# Design review: a minibinder for a Neisseriaceae peptidase-domain protein

The starting design was an 87-residue minibinder, modelled with its first helix and the preceding loop against a Peptidase S24/S26A/S26B/S26C domain-containing protein from Neisseriaceae.

Target sequence, possibly one domain of the protein: MKSFAERLTFLWNDAKPTQIAKDLNLSISGVLRIIEKDTIPKADTLILIKKLKNCDWEWLMTGEGEPFPNSTDKPIFWKKPTDTKGNVIDIEEFVFIPYYDIQASAGSGLWANDEKQKNSLAFRRDWLGTFVSRNFEQLSVISVKGDSMSGVLEDRDTILIDHTQTQPQDGLFALRIGSDVFVKRVQRFPNSLFIKSANPEYEPFEINLSEETDESIAIIGKVVWLGRRI

Starting binder: RRDPENAKGIFDGRLGAESLPKFVIQAMMLVLRATERGLSLALSVREEGGRRYAEIRFLDSDDPPLVVRSDADLDRARAAVAEALAQ

Predicted structure:
């Protein structure tokens, strides 16, 4: 870099003059004069540049040497993601599974189009693919509501639903019955499904597979993972 | 002499980099580094006979300016600043 102006714009990653002016407590015209006319600013401004960017004085003033010769802690224009102990992580090793608020949403389809995603849970990609499912795009996170599955699923349990598993079979499933979503145990018989709660205070019921039902019943997906606060 | 929280470096005169002698630029760096360490200094760029030079003053002192017209003057200024920093 051959001029002070070029070194200044390098330190700011070619940011707009307005951002440089804000950071240095200068007018926009003051910054433009430095950039366009290659004018060295006042000493207080130079010291502020050094404080903000932690660059070498020799390099800044003359262009000779390296901008950061003595620092392993270069100024960070971009922070890498870290765990809570400060270890750098690779975000691509994780997958983010959407959480859906089924309390506020009802309608047709797997989740209704107006069901609002609130946040996501992160899972390590290799772990999730090995132990739960490789079809990451077909997973949803929901919270269990109520006590109908108490003993198996508790209120506020976090569960993963696998939307690729919609065939009626033995297991725990998310079902849409009418406009409501329920988590129930399904048991398959040759001509029927037996739908029951783990909590015996709730009545089981049967769906005859050989007859058309007048209720709107859809299997949304299978429960494949559980997280619980103890 | 030293006041790390309120130390000032002041540059006076025309400071267009394309016309400054190298020893003037090095005098400016001396002032900047000393200011970081708590000395309050001013550097003025002067011109005499078409030649530019620097004067360095301690802002909290009546001492005469350090006149820097050459590399030898710069070495003397470095020594004077180093002595002030040691106090």
């Amino acid at each position: 870099m051959k001029s002070f102006a070029e070194r200044l714009t390098f330190l700011w990653n070619d940011a707009k003059p307005t951002q440089i002016a804000k950071d240095l407590n200068l007018s926009i015209s003051g910054v433009l004069r430095i950039i366009e006319k290659d004018t060295i600013p006042k000493a207080d401004t130079l010291i502020l540049i050094k404080k903000l960017k932690n660059c070498d004085w020799e390099w800044l003033m003359t262009g000779e040497g390296e901008p950061f010769p003595n620092s392993t802690d270069k100024p960070i224009f971009w922070k890498k993601p870290t765990d809570t102990k400060g270890n750098v992580i690779d975000i691509e090793e994780f997958v983010f599974i959407p959480y859906y608020d089924i309390q506020a949403s009802a309608g047709s389809g797997l989740w209704a189009n107006d069901e609002k995603q609130k946040n996501s849970l992160a899972f390590r990609r290799d772990w999730l693919g090995t132990f739960v499912s490789r079809n990451f795009e077909q997973l949803s996170v929901i919270s269990v509501k109520g006590d109908s599955m108490s003993g198996v699923l508790e209120d506020r349990d976090t569960i993963l639903i696998d939307h690729t598993q919609t065939q009626p079979q033995d297991g725990l499933f998310a079902l849409r019955i009418g406009s409501d979503v329920f988590v129930k145990r399904v048991q398959r018989f040759p001509n029927s499904l037996f739908i029951k709660s783990a909590n015996p205070e709730y009545e089981p019921f049967e769906i005859n597979l050989s007859e058309e039902t007048d209720e709107s019943i859809a299997i949304i997906g299978k429960v494949v993972w559980l997280g619980r606060r103890i | 002499r030293r006041d790390p929280e309120n130390a000032k470096g002041i540059f006076d005169g025309r400071l267009g980099a394309e016309s400054l002698p190298k020893f003037v630029i090095q005098a400016m760096m001396l002032v900047l580094r000393a200011t970081e360490r708590g000395l309050s200094l001013a550097l003025s760029v002067r011109e005499e006979g078409g030649r530019r030079y620097a004067e360095i003053r301690f802002l909290d002192s009546d001492d005469p300016p350090l006149v820097v017209r050459s590399d030898a003057d710069l070495d003397r200024a470095r020594a004077a600043v180093a002595e002030a920093l040691a106090q």

From the binder's helix, Leu32 reached into a hydrophobic patch formed by target Ala43, Leu46, Ile47, Trp57 and Met61. Binder Met28, Met29, Arg33 and Thr35 made contacts around it, and Glu36 formed a salt bridge with target Lys50 and a hydrogen bond to Trp57. In the binder's loop, Phe11 lay against target Ala43 and Leu46, and Ala17 against target Ile40.

All structures and outcomes here were computed, and none was confirmed by experiment. Each trial was built on, and compared with, the best design up to that point, called the reference.

## Trial 1: G16E

With G16E in the binder's loop, predicted affinity rose. Gly16 had no consistent contact, while Glu16 brushed target Asp38 and Thr39. Its neighbours gained backbone hydrogen bonds, Leu15 to target Ile40 and Ala17 to target Asp38, and binder Lys22 gained a salt bridge with target Glu64. Replacing a flexible glycine may have steadied the loop in a shape suited to backbone pairing. This variant became the reference.

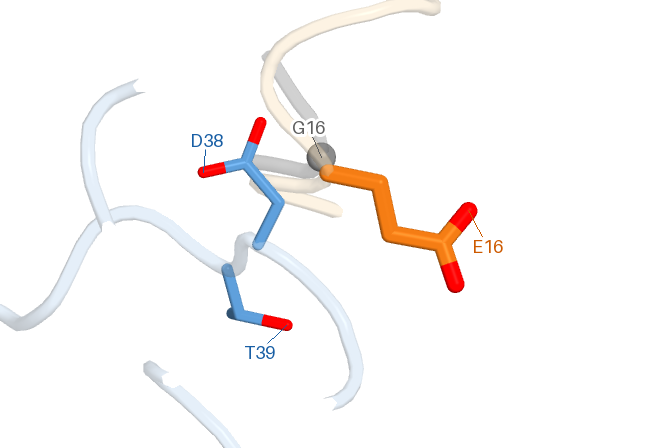
G16E beside target Asp38 and Thr39, with the old residue in gray, the new side chain in orange and target residues in blue. Each close-up shows one of several predicted models, with close polar atoms joined by dashes; only those that persist from model to model count as bonds in the text.

## Trial 2: F11M

The loop substitution F11M made the modelled interaction much weaker. Phe11 had covered target Ala43 and Leu46, but the variant could not be placed reliably on the target. Methionine is also hydrophobic, so the loss suggests that this surface needed the breadth and rigidity of a ring.

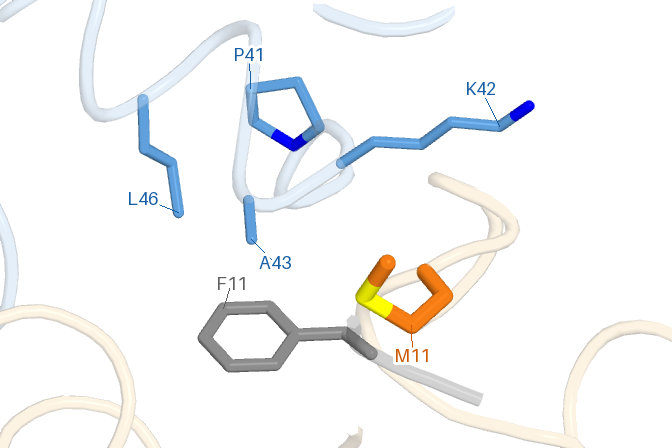
F11M with target Pro41, Lys42, Ala43 and Leu46.

## Trial 3: L32W

Predicted affinity fell steeply with L32W in the binder's first helix. Leucine had fitted among target Ala43, Leu46, Ile47, Trp57 and Met61, whereas tryptophan yielded no trustworthy arrangement of the complex. The indole was probably too bulky for a site bounded by so many side chains.

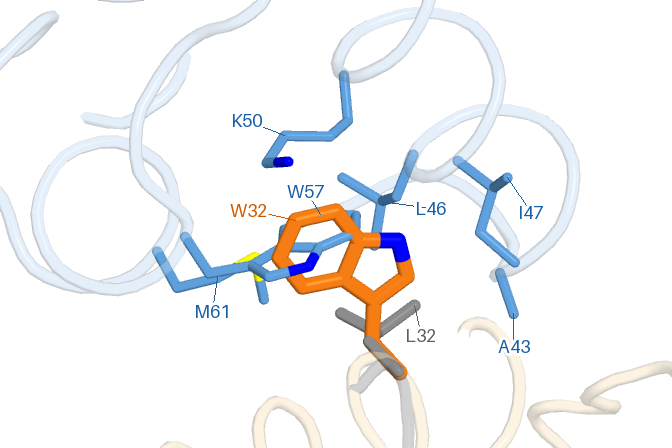
L32W, with the variant overlaid on the reference pose, among target Ala43, Leu46, Ile47, Lys50, Trp57 and Met61.

## Trial 4: N6E

N6E, in a loop near the binder's N-terminus, weakened the modelled interaction. Neither residue held a lasting contact with the target. Elsewhere, binder Phe11 picked up target Lys42, and binder Lys22 lost its salt bridge to target Glu64. These indirect shifts did not clearly explain the result.

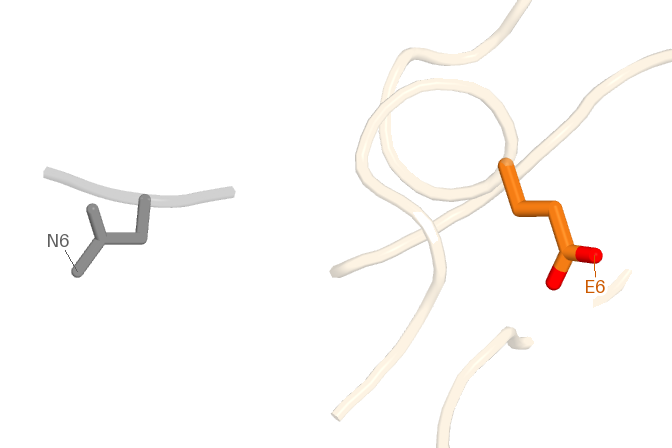
N6E, with the earlier binder overlaid on the new pose and no target residue near enough to draw.

## Trial 5: I25M

After I25M in the first helix, the modelled interaction was far weaker. Both side chains rested on target Met61, but binder Ala17 lost its backbone hydrogen bond to target Asp38, and binder Leu32 lost contact with target Ile47. The branched, less flexible isoleucine may have helped hold both helix and loop in position.

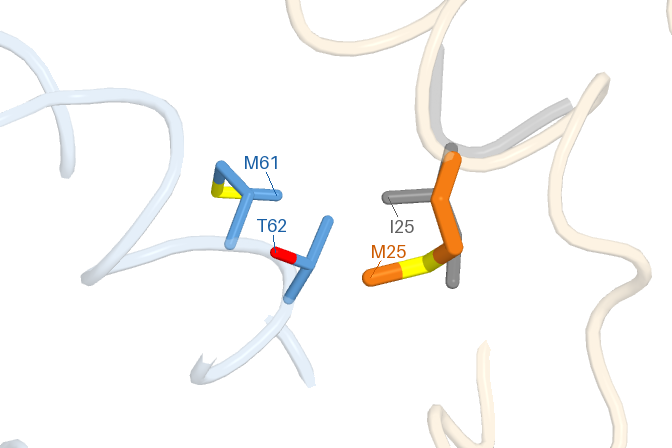
I25M next to target Met61 and Thr62.

## Trial 6: Q26L

Q26L, also in the first helix, lowered predicted affinity. Gln26 had formed a hydrogen bond with target Glu58, while Leu26 found no regular partner. Leucine's side chain cannot donate a hydrogen bond to a carboxylate, which plausibly accounted for the decline.

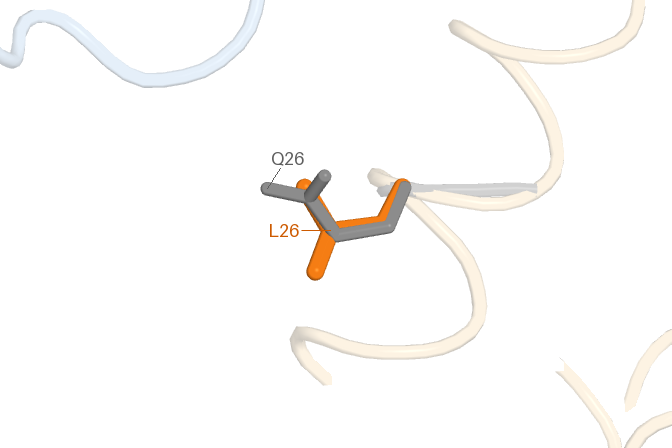
Q26L, with the earlier binder superimposed on the new pose and no target residue within drawing range.

## Trial 7: G9R

The modelled interaction got weaker with G9R in the binder's first strand. Gly9 had grazed target Ala43 and Asp44, yet arginine made no stable contact, even with that aspartate. Binder Phe11 gained target Lys42, but Met28 and Thr35 parted from target Ile40 and Ile47, respectively. Making room for a long side chain may have shifted the binder.

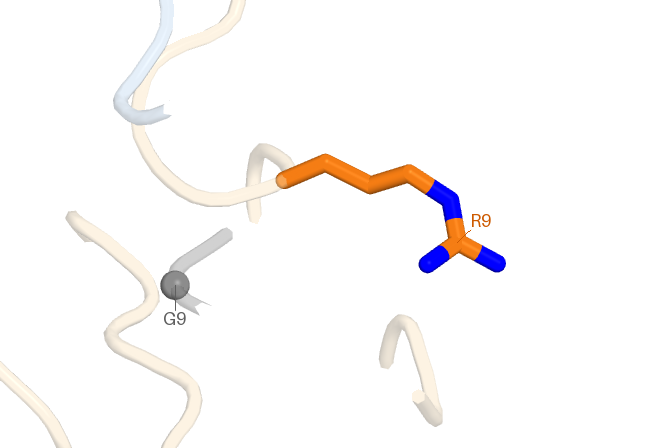
G9R, with the earlier binder placed on the new pose and no target residue close enough to show.

## Trial 8: L15E

Predicted affinity fell with the loop substitution L15E. The backbone hydrogen bond from this position to target Ile40 survived, so the contacts offered no direct explanation. One possibility is that a charged group was poorly suited to the nonpolar surroundings of target Ile40 and Pro41.

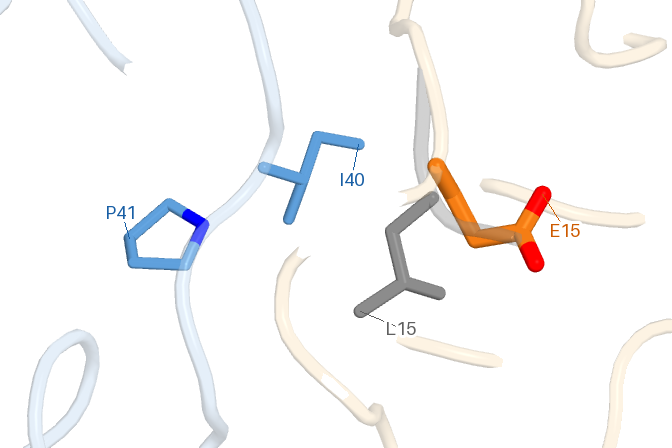
L15E alongside target Ile40 and Pro41.

## Trial 9: L15Y

L15Y, at the same loop position, made the modelled interaction much stronger. Tyr15 kept the backbone hydrogen bond to target Ile40. Binder Phe11 gained contact with target Lys42 and a backbone hydrogen bond to Ala43, while binder Met28 and Thr35 lost their contacts with target Ile40 and Ile47.

Apart from the new hydrogen bond, the same shifts had accompanied G9R, which points to backbone pairing as a likely contributor. A broad aromatic side chain may have seated the loop better than leucine, and charged glutamate less well. This variant, carrying G16E and L15Y, became the reference.

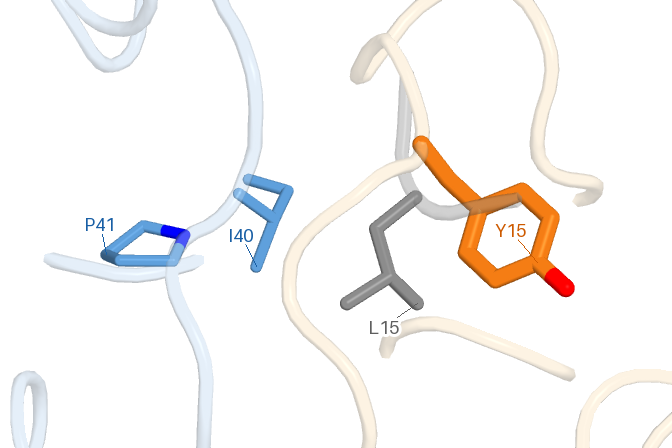
L15Y alongside target Ile40 and Pro41.

## Trial 10: G9Q

With G9Q in the first strand, predicted affinity dropped. Glycine's light contact with target Ala43 gave way to no persistent contact. Binder Ile10 now met Ala43, while binder Leu32 lost target Ala43, Leu46 and Met61. Binder Arg14 also came near like charges on the target, including Lys42. Together with G9R, this suggested that long side chains here disturbed the seating of the helix.

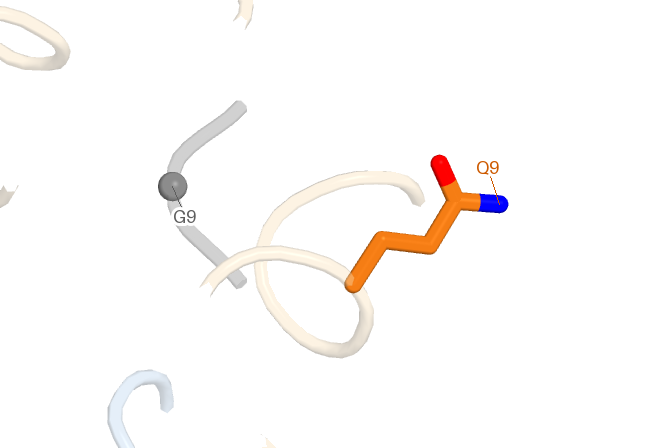
G9Q, with the earlier binder aligned to the new pose and no target residue near enough to appear.

## Trial 11: L32F

The helix substitution L32F greatly weakened the modelled interaction. Leucine's fit in the target's hydrophobic patch was replaced by a placement too uncertain to interpret. Since phenylalanine and tryptophan fared alike, the site appeared to suit a compact aliphatic side chain better than a ring.

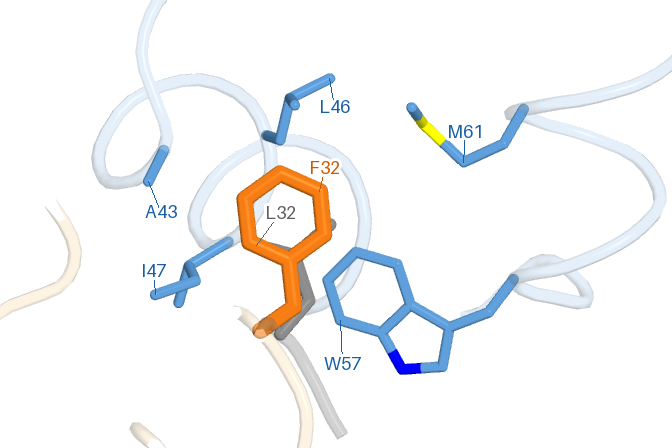
L32F among target Ala43, Leu46, Ile47, Trp57 and Met61.

## Trial 12: D12F

D12F in the binder's loop brought a large fall in predicted affinity. Asp12 had only skimmed target Ile40, Pro41 and Lys42. Phe12 instead occupied target Ala43 and Leu46, and binder Phe11 lost both of them as well as Lys42. Binder Arg14 approached the positive charge of target Lys42, and binder Met29 gained target Thr62. The new ring apparently displaced its neighbour, at the expense of the loop's fit.

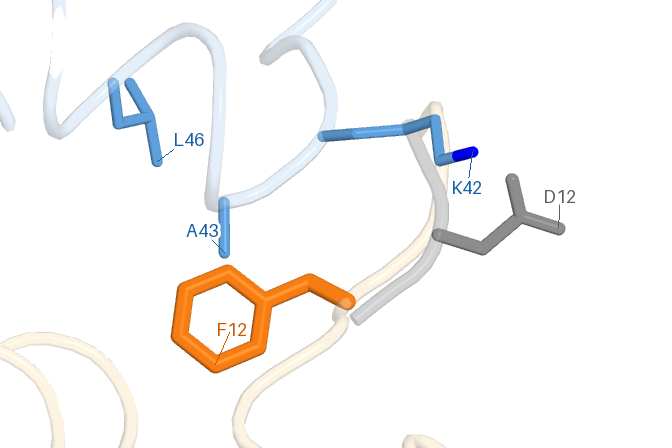
D12F with target Lys42, Ala43 and Leu46.

## Trial 13: E16L

The modelled interaction became weaker with E16L in the loop. Glu16 had lightly touched target Lys37, Asp38 and Thr39, whereas leucine settled against Lys37. Binder Ala7 gained target Asp44 and Ile47, and Ile10 gained target Ala43, but in the helix Met29 lost target Trp57 and Leu32 lost target Met61. The added packing seemingly did not offset those losses and the removal of a negative charge near Lys37.

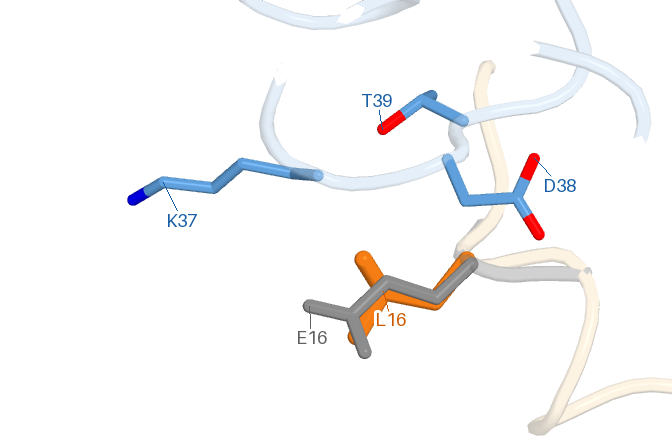
E16L beside target Lys37, Asp38 and Thr39.

## Trial 14: E16K

Reversing the charge with E16K lowered predicted affinity sharply. Lysine kept the faint contacts with target Lys37, Asp38 and Thr39. However, binder Phe11 lost its backbone bond to target Ala43, Leu32 lost target Met61, and Arg33 lost a salt bridge to target Glu58. Binder Glu18 also drew near the negatively charged target Asp38. Repulsion between the new lysine and target Lys37 may have unsettled the interface.

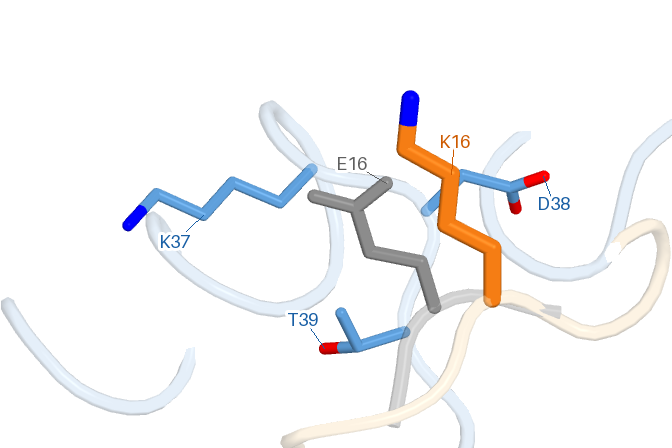
E16K beside target Lys37, Asp38 and Thr39.

## Trial 15: E16Q

E16Q left the modelled interaction much weaker. Glutamine brushed the same target residues as glutamate. Binder Ile10 gained target Ala43, binder Arg14 approached a like charge, and binder Leu32 again lost target Met61. Because glutamine has nearly glutamate's shape, the negative charge probably mattered, although no salt bridge to target Lys37 was seen. Leucine may have cost less because its packing partly compensated.

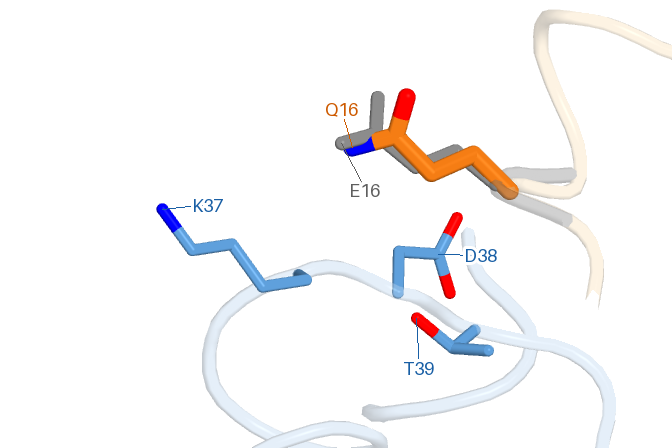
E16Q beside target Lys37, Asp38 and Thr39.

## The best design and what the target wants

The best design was that of trial 9, carrying G16E and L15Y. Its predicted affinity was far above that of the start, and its interface was modelled with confidence.

Final binder: RRDPENAKGIFDGRYEAESLPKFVIQAMMLVLRATERGLSLALSVREEGGRRYAEIRFLDSDDPPLVVRSDADLDRARAAVAEALAQ

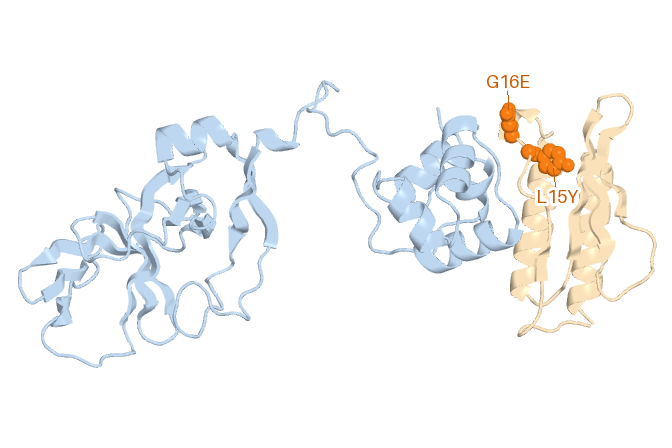
The whole final complex, with the target in pale blue, the binder in pale orange and the Tyr15 and Glu16 side chains as orange spheres.

The predictions favored a helix over the target's hydrophobic patch, with leucine at binder position 32 and branched isoleucine at 25 against target Met61. Polar partners lined the edge: binder Gln26 and Arg33 for target Glu58, and binder Glu36 for target Lys50 and Trp57. Of these polar residues, only Gln26 was tested.

They also favored a loop pairing its backbone with target Asp38, Ile40 and Ala43. That loop did best with phenylalanine at 11, tyrosine at 15 and glutamate at 16, near target Lys37.

The changes to avoid, by the same predictions, were aromatic rings at binder positions 32 and 12, methionine at 11 or 25, leucine at 26, long side chains at 9, glutamate at 6 or 15, and loss of the negative charge at 16.